Biochemist: The target is a bacterial NIPSNAP domain-containing protein: MFYRKKTYQVKSEFVSTFNKHFNQNLLPTQIKHGSRLVGRWMTNDQDGLVEIFAIWEYDSYGSYVQIEEEVRGDRAHVKRVKDWYDRHGGRDYVISKQLVSVNDEEIYSTVER

The starting antibody Fv, numbered sequentially along each chain, is: VH: QVQLQQSGPELVRPGASVKMSCKASGYTSTLYFMHWVKQRPGQALEWIGMIFPAAGIVTLNQKFRGKATLNVDKSSNTAYMQLSSLTSEDSAVYYCARQQRKIDYWGQGTTLTVSS VL: DIQMTQSPASLSASVGETVTITCRASENIKTRLTWYQQKQGKSPQLLVYNANKLAEGVPSRFSGSGSGTQFSLKINSLQPEDFGGYFCQHSYGDPYTFGGGTKLEVK

Predicted structure:
């Protein structure tokens, strides 16, 4: 098993918009190409910021690489994401002003199976 | 355990519509695709399309545009397919199938007979 | 659309023999190929996914191989329960398509 954790620090006023984008545009494409969502959670508001994170499961690092390549090559998905950014001020604006920080890291299980 | 229970056989006239169901149990069905597949004797299986229940996102095979409509009722974990303007070419067994990582569970099939 | 060409369409074999069924994709589908078994009057059952990964509960006498455009399903030492239909499917892009199937019959 190979695991990834993706974490965002999101402006509170953008949380609903970002969660809708994830559910409608990002999650279906990830599932279509073979990613498994362990879960996605958010914390309480702290000074106008909300932490949102997801844990993803893959059969192997090789599977992860292949799935990421397929997602990047999914033209309908790429267009839907670009159109979404364009409606919300453009990618540079959203990345710098609404998704204040982003972290994507490999993580490891600490529980024996 | 995962189960996909499909509605019973249908006998319908040409030109009518039919709505068949696929009830999912034994897993969290809203986060995984539900596929629909057509099987006629002596022909290759045909992929009709898929629905992602959590978002209601549908992808259809272009061959089934205007023929098939996919829906889901999340509260009952039930996927639906409606076939319209039926002809004898629509007589087939129709399967629903779940996609976890791959299509791994299939319903028992619904037989549709379109007869004058 | 990606076409899946499956061969042979029909195959006769005896219990204990080893058989191989092939699928060819009209385009590179990497390893996004699945094998199913379908007994007459039954729904399909998953055998192999991602070209070479055995589904849970499938006997080790089944194996899949290949990548790109050329794929095989091998059944070692056929058992009586192995006779029936087999078909491949790709999941590389839309629409998903199926091979024409192989009917494996007892000789």
């Amino acid at each position: 098993m190979f695991y990834r954790k993706k974490t965002y620090q999101v402006k509170s006023e953008f949380v609903s918009t970002f969660n809708k984008h994830f559910n409608q545009n990002l999650l279906p494409t990830q599932i279509k190409h073979g990613s498994r969502l362990v879960g996605r959670w958010m914390t309480n508001d702290q000074d106008g910021l909300v932490e949102i994170f997801a844990i993803w499961e893959y059969d192997s690092y090789g599977s992860y690489v292949q799935i990421e390549e397929e997602v990047r090559g999914d033209r309908a998905h790429v267009k839907r994401v670009k159109d979404w950014y364009d409606r919300h001020g453009g990618r540079d604006y959203v990345i710098s002003k609404q998704l204040v920080s982003v972290n994507d890291e490999e993580i490891y299980s600490t529980v024996e199976r | 355990q995962v189960q996909l229970q499909q509605s019973g056989p249908e006998l319908v006239r040409p030109g009518a519509s039919v709505k068949m169901s696929c009830k999912a149990s034994g897993y969290t069905s809203t986060l995984y695709f539900m596929h629909w597949v057509k099987q006629r004797p002596g022909q290759a299986l045909e992929w009709i399309g898929m629905i992602f229940p959590a978002a209601g996102i549908v992808t259809l095979n272009q061959k089934f545009r205007g023929k098939a409509t996919l829906n889901v009722d999340k509260s009952s974990n039930t996927a639906y397919m409606q076939l319209s303007s039926l002809t004898s070419e629509d007589s087939a067994v129709y399967y629903c199938a779940r996609q976890q990582r791959k299509i791994d569970y299939w319903g028992q099939g619904t037989t549709l007979t379109v007869s004058s | 659309d990606i076409q899946m060409t499956q061969s042979p369409a029909s195959l006769s074999a005896s219990v204990g023999e080893t058989v191989t069924i092939t699928c060819r994709a009209s385009e590179n589908i990497k390893t996004r190929l699945t094998w199913y078994q379908q007994k007459q009057g039954k729904s399909p059952q998953l055998l192999v996914y991602n070209a070479n990964k055995l589904a849970e509960g499938v006997p080790s006498r089944f194996s899949g191989s290949g990548s790109g455009t050329q794929f095989s399903l091998k059944i070692n030492s056929l058992q009586p329960e192995d006779f029936g239909g087999y078909f491949c499917q790709h999941s590389y892009g839309d629409p998903y398509t199926f091979g024409g199937g192989t009917k494996l019959e007892v000789k």

Structural biologist: Every structure and binding outcome here is computed, not measured.

Biochemist: The first step combines heavy Gly56Glu with light Arg32Tyr and Lys53Arg. Light Arg32 salt-bridges target Glu70 and hydrogen-bonds to the His33 backbone; the other two make little or no contact. Stronger or weaker candidate?

Structural biologist: Stronger, the prediction suggests, so this becomes the reference. Light Tyr32 rests against target His33 and Glu70, light Arg53 grazes Gln66, and heavy Glu56 finds no steady partner. The pose shifts and sheds several polar contacts, so no single mutation can take credit.

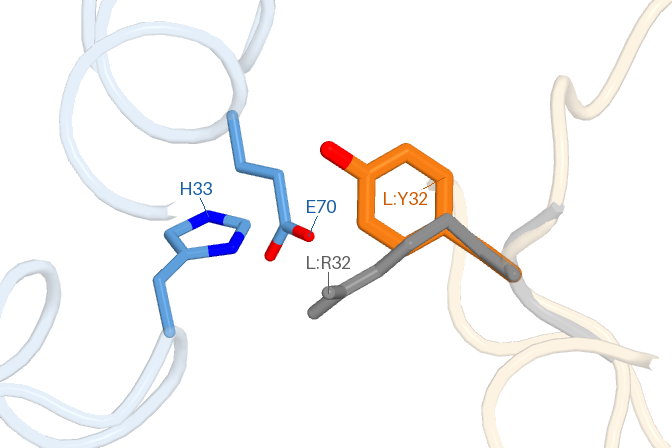
Light Arg32Tyr beside target His33 and Glu70, the old binder overlaid on the new pose, with the old side chain gray, the new orange and target residues blue. Each close-up shows one of several predicted models, with close polar atoms joined by dashes; a bond that most other predictions lack is treated as absent in the text.

Biochemist: Light Asn50 brushes target Gln66 and Glu70. What is your verdict on Asn50Thr?

Structural biologist: Neutral; predicted binding is flat, and the reference stays. Threonine makes no lasting contact, suggesting those faint touches contribute little here.

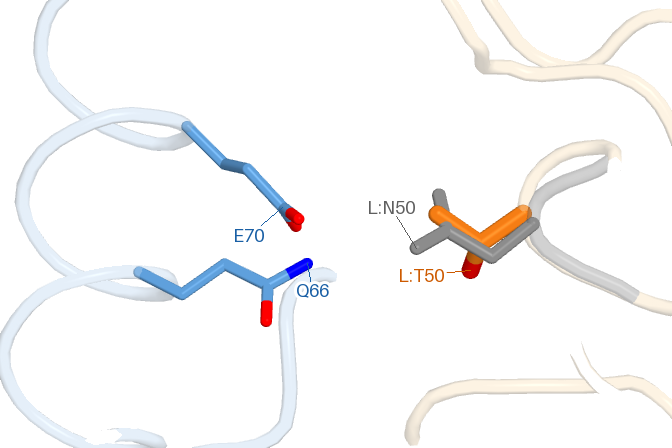
Light Asn50Thr with target Gln66 and Glu70.

Biochemist: Heavy Leu31 grazes target Leu27, Ile31 and Leu37. Would Leu31Ile mature affinity?

Structural biologist: No, it sharply erodes predicted affinity. Isoleucine loses only the faint Leu27 contact, which hardly explains so large a drop. Its branching near the backbone may suit this loop poorly.

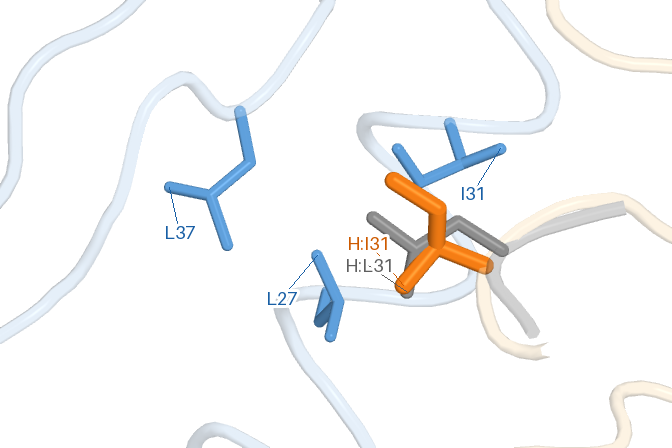
Heavy Leu31Ile with target Leu27, Ile31 and Leu37.

Biochemist: Heavy Arg101 salt-bridges target Glu70, lies against Gly34 and hydrogen-bonds to the His33 backbone. How does Arg101Trp stack up against the reference?

Structural biologist: Far behind in predicted binding. The variant cannot be placed reliably; perhaps the rigid indole fits badly where flexible arginine can bend.

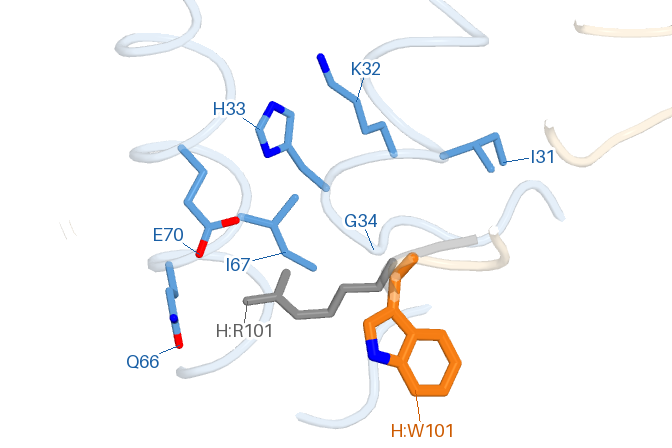
Heavy Arg101Trp overlaid on the earlier pose, near target His33, Gly34 and Glu70.

Biochemist: Heavy Leu31Pro and Phe52Leu with light Asn50Leu: good idea or bad? Heavy Phe52 covers target Leu27, Pro28 and Ile31, while the other two touch only lightly.

Structural biologist: Bad idea; computed binding drops steeply, and no dependable pose emerges. Leucine may cover that hydrophobic patch less well, or proline may distort its loop, but their effects cannot be separated.

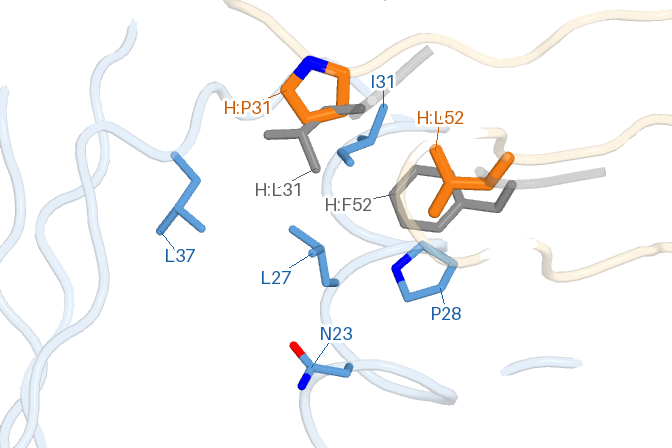
Heavy Phe52Leu and Leu31Pro with target Leu27, Pro28, Ile31 and Leu37.

Biochemist: Next come heavy Phe52Ile, on that same patch, and light Tyr92Trp and Tyr96His. Light Tyr92 has no steady partner, and light Tyr96 skims target Lys32. Stronger or weaker?

Structural biologist: Much weaker, by prediction, with an uncertain pose. Losing the aromatic ring at heavy 52 is a plausible cause, though the light mutations could also contribute.

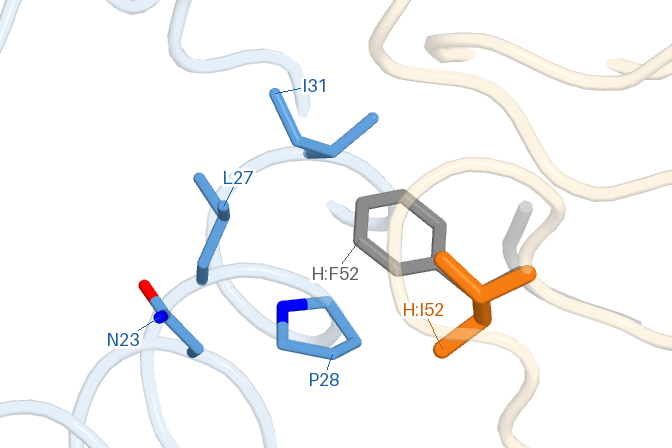
Heavy Phe52Ile overlaid on the earlier pose, near target Leu27, Pro28 and Ile31.

Biochemist: Heavy Gln100 leans on target Ile31. Your verdict on Gln100Val?

Structural biologist: Unfavourable; modelled binding goes down. Valine only grazes target Ile31, Lys32 and Gly34. Heavy Gln99 gains a hydrogen bond to the target's Lys32 backbone, but light Tyr32 leaves His33. Valine probably lacks glutamine's reach.

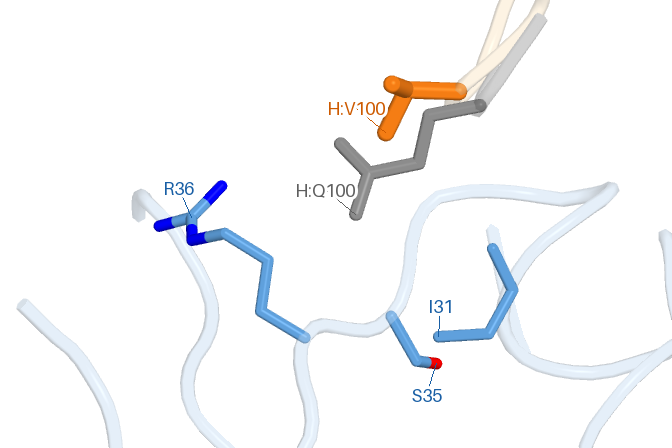
Heavy Gln100Val with target Ile31, Ser35 and Arg36.

Biochemist: Light Pro95 has no stable target contact. Would Pro95Val count as affinity-maturing?

Structural biologist: Yes, predicted affinity rises greatly, making this the reference. Valine has no stable contact either, but neighbouring light Asp94 gains a salt bridge to target Arg80. Removing proline's backbone constraint may let the loop present that aspartate better.

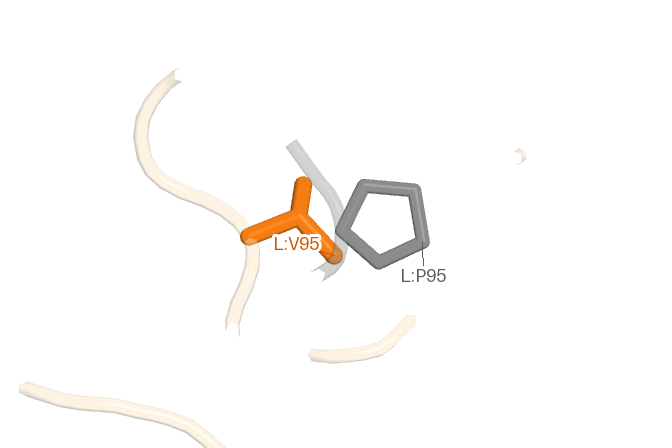
Light Pro95Val, with no target residue close enough to draw.

Biochemist: Now take heavy Leu31Phe and Phe52Tyr with light Asn50Arg and Tyr96Glu. Both original heavy residues rest on target Leu27, while the light pair brush Gln66 and Lys32, respectively. How does this compare?

Structural biologist: Far behind in computed binding. Yet light Arg50, Glu96 and Glu27 gain salt bridges to target Glu70, Lys32 and Arg75, respectively. Heavy Phe31 adds target Ile31, while heavy Tyr52 loses Leu27. The new charge pairs may not repay the altered packing and the cost of shedding water.

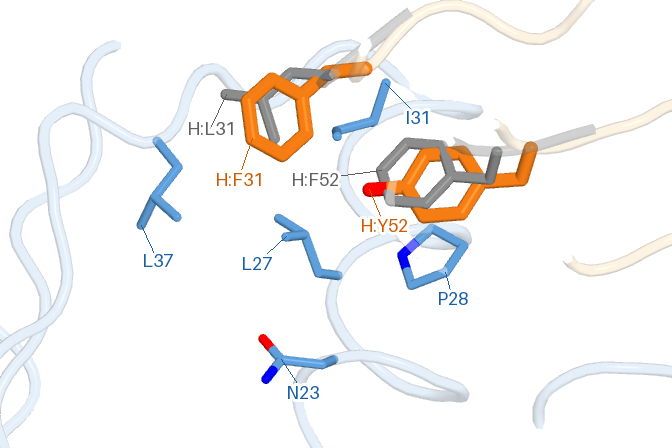
Heavy Phe52Tyr and Leu31Phe with target Leu27, Pro28, Ile31 and Leu37.

Biochemist: Suppose heavy Leu31Phe and Phe52Tyr come instead with heavy Arg101Tyr and light Tyr92Asp. The arginine pairs with target Glu70, and light Tyr92 now skims Arg75. Good idea or bad?

Structural biologist: Bad; expected binding falls sharply. Heavy Tyr101 hydrogen-bonds to target Glu70, and light Asp92 grazes Asp74 and Arg75. Heavy Tyr52 again misses target Leu27, and heavy Gln100 loses Ile31. Disturbed hydrophobic packing may outweigh the contacts gained, though no mutation is isolated.

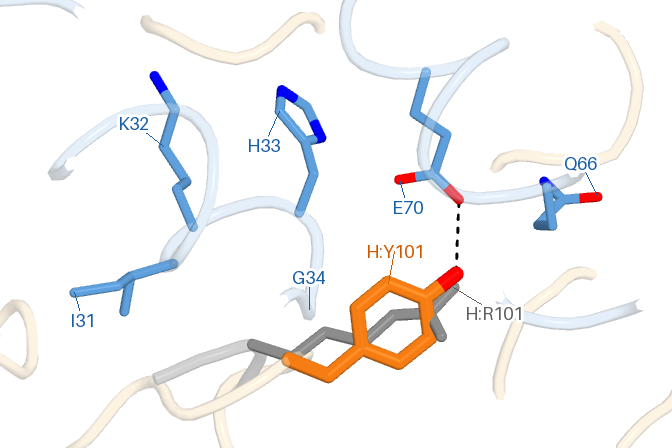
Heavy Arg101Tyr with target His33, Gly34 and Glu70.

Biochemist: This step is all heavy chain: Phe52Trp, Ile57Asp, Gln100Leu and Arg101His. The old residues touch the target's Leu27 patch, Gln24, Ile31 and Glu70, respectively. A stronger or weaker candidate?

Structural biologist: Far weaker, the prediction says. Heavy Trp52 keeps the patch and heavy Leu100 keeps target Ile31, but the pose shifts, with heavy His101 against target Arg36 and Leu37. Heavy Asp57 takes over target Arg80 from light Asp94, and heavy Phe33 loses target Lys32. The new contacts seem to come at the expense of established ones.

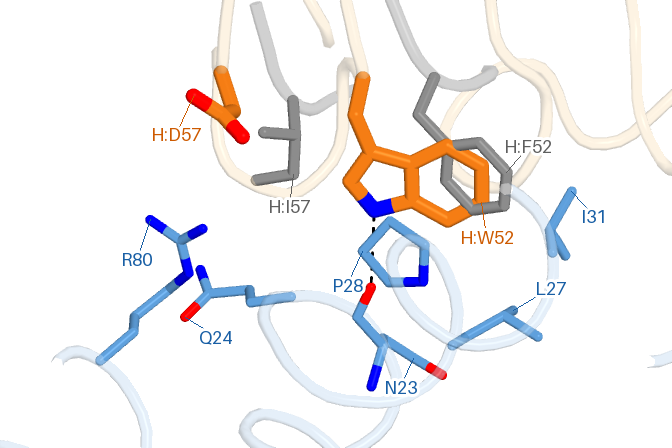
Heavy Phe52Trp and Ile57Asp with target Gln24, Leu27, Pro28, Ile31 and Arg80.

Biochemist: Heavy Phe33 sits against target Pro28 and Lys32; light Asn50 and Tyr96 remain marginal contacts. What verdict for heavy Phe33Gln with light Asn50Tyr and Tyr96Ile?

Structural biologist: Very unfavourable; predicted binding plunges. Heavy Gln33 keeps target Lys32 but trades packing on Pro28 for a hydrogen bond to its backbone. Light Tyr50 engages target His33 and Glu70, while light Ile96 has no steady partner. Heavy Ala55 and Gln100 also lose their packing, which the added polar contacts may fail to replace.

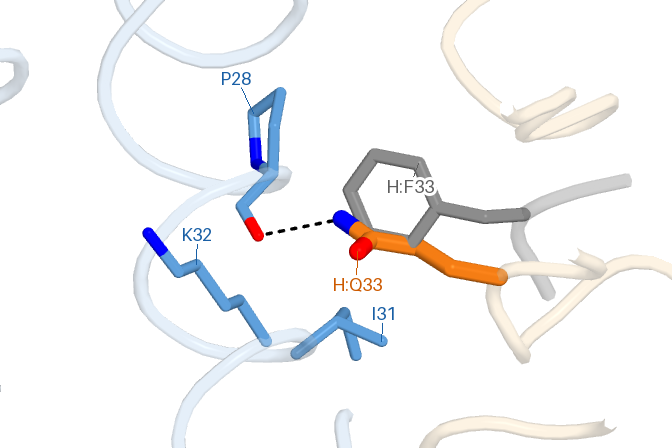
Heavy Phe33Gln with target Pro28, Ile31 and Lys32.

Biochemist: Would heavy Leu31Pro and Phe52Lys with light Tyr92Ser mature affinity? The heavy positions share target Leu27, and the tyrosine just reaches Arg75.

Structural biologist: No, modelled affinity erodes severely, and there is no trustworthy pose to inspect. A charged lysine would probably suit the hydrophobic patch poorly, and proline remains a suspect.

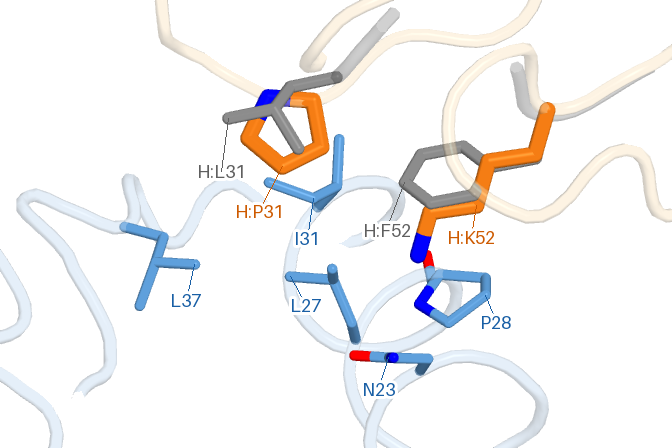
Heavy Phe52Lys and Leu31Pro overlaid on the earlier pose, near target Leu27, Pro28 and Ile31.

Biochemist: How does heavy Phe33Tyr alone stack up? It adds a hydroxyl to the ring touching target Pro28 and Lys32.

Structural biologist: Behind the reference in predicted binding. Tyrosine keeps both contacts and hydrogen-bonds to the target's Pro28 backbone, while heavy Gln100 gains a bond to the Ser35 backbone. The contacts don't explain the loss; burying the hydroxyl may cost more than it returns.

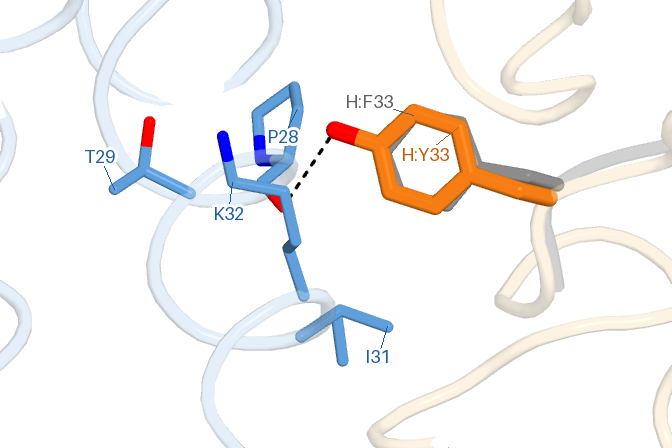
Heavy Phe33Tyr with target Pro28, Thr29, Ile31 and Lys32.

Biochemist: Heavy Ile57Val and Arg101Gly, light Lys30Asn and Tyr92Ala: good idea or bad? The isoleucine touches target Gln24 and the arginine Gly34 and Glu70, while the light pair graze Gly73 and Arg75.

Structural biologist: Good idea; predicted affinity rises, and this becomes the reference. Heavy Gly101 makes a backbone-to-backbone hydrogen bond with target Ile31, and heavy Gln99 and Gln100 bond to the target backbone at Lys32 and Gly34. Heavy Val57 keeps target Gln24, light Asn30 bonds to the Gly73 backbone, and light Ala92 has no steady contact. Glycine may let the loop settle closer than arginine or aromatic residues allow, but credit belongs to the combination.

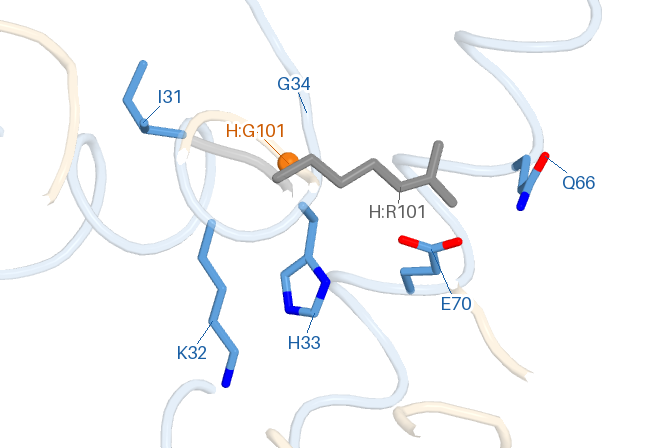
Heavy Arg101Gly with target Ile31, Lys32, Gly34 and Glu70.

Biochemist: Which design is best overall?

Structural biologist: That one, predicted to bind far better than the start. It carries heavy Gly56Glu, Ile57Val and Arg101Gly, and light Lys30Asn, Arg32Tyr, Lys53Arg, Tyr92Ala and Pro95Val.

Its sequence is: VH: QVQLQQSGPELVRPGASVKMSCKASGYTSTLYFMHWVKQRPGQALEWIGMIFPAAEVVTLNQKFRGKATLNVDKSSNTAYMQLSSLTSEDSAVYYCARQQGKIDYWGQGTTLTVSS VL: DIQMTQSPASLSASVGETVTITCRASENINTYLTWYQQKQGKSPQLLVYNANRLAEGVPSRFSGSGSGTQFSLKINSLQPEDFGGYFCQHSAGDVYTFGGGTKLEVK

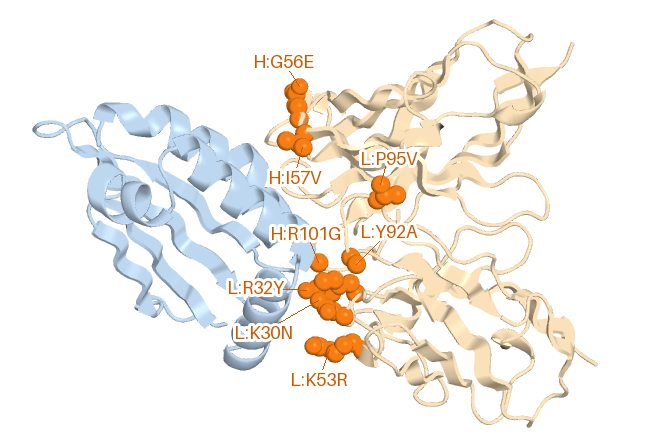
The whole final complex, target pale blue and binder pale orange, with side chains that differ from the start as orange spheres.

Biochemist: What does this target want from a binder?

Structural biologist: The predictions favour a closely fitted hydrophobic cover over target Leu27, Pro28 and Ile31, supplied by heavy Leu31, Phe33 and Phe52. Beside it, they favour heavy Gln99, Gln100 and a small Gly101, hydrogen-bonding to the target backbone between Ile31 and Ser35.

On the light chain, they favour aromatic Tyr32 against target His33, Glu70, Gly73 and Asp74, polar Asn30 at Gly73, and acidic Asp94 facing Arg80, with valine rather than proline next to that aspartate.

They argue against isoleucine at heavy 31, tyrosine at heavy 33, valine at heavy 100 and tryptophan at heavy 101. Every replacement of heavy Phe52 also fares poorly, though always alongside other mutations. Extra salt bridges or hydrogen bonds are no guarantee of better predicted binding, especially when hydrophobic packing is disturbed.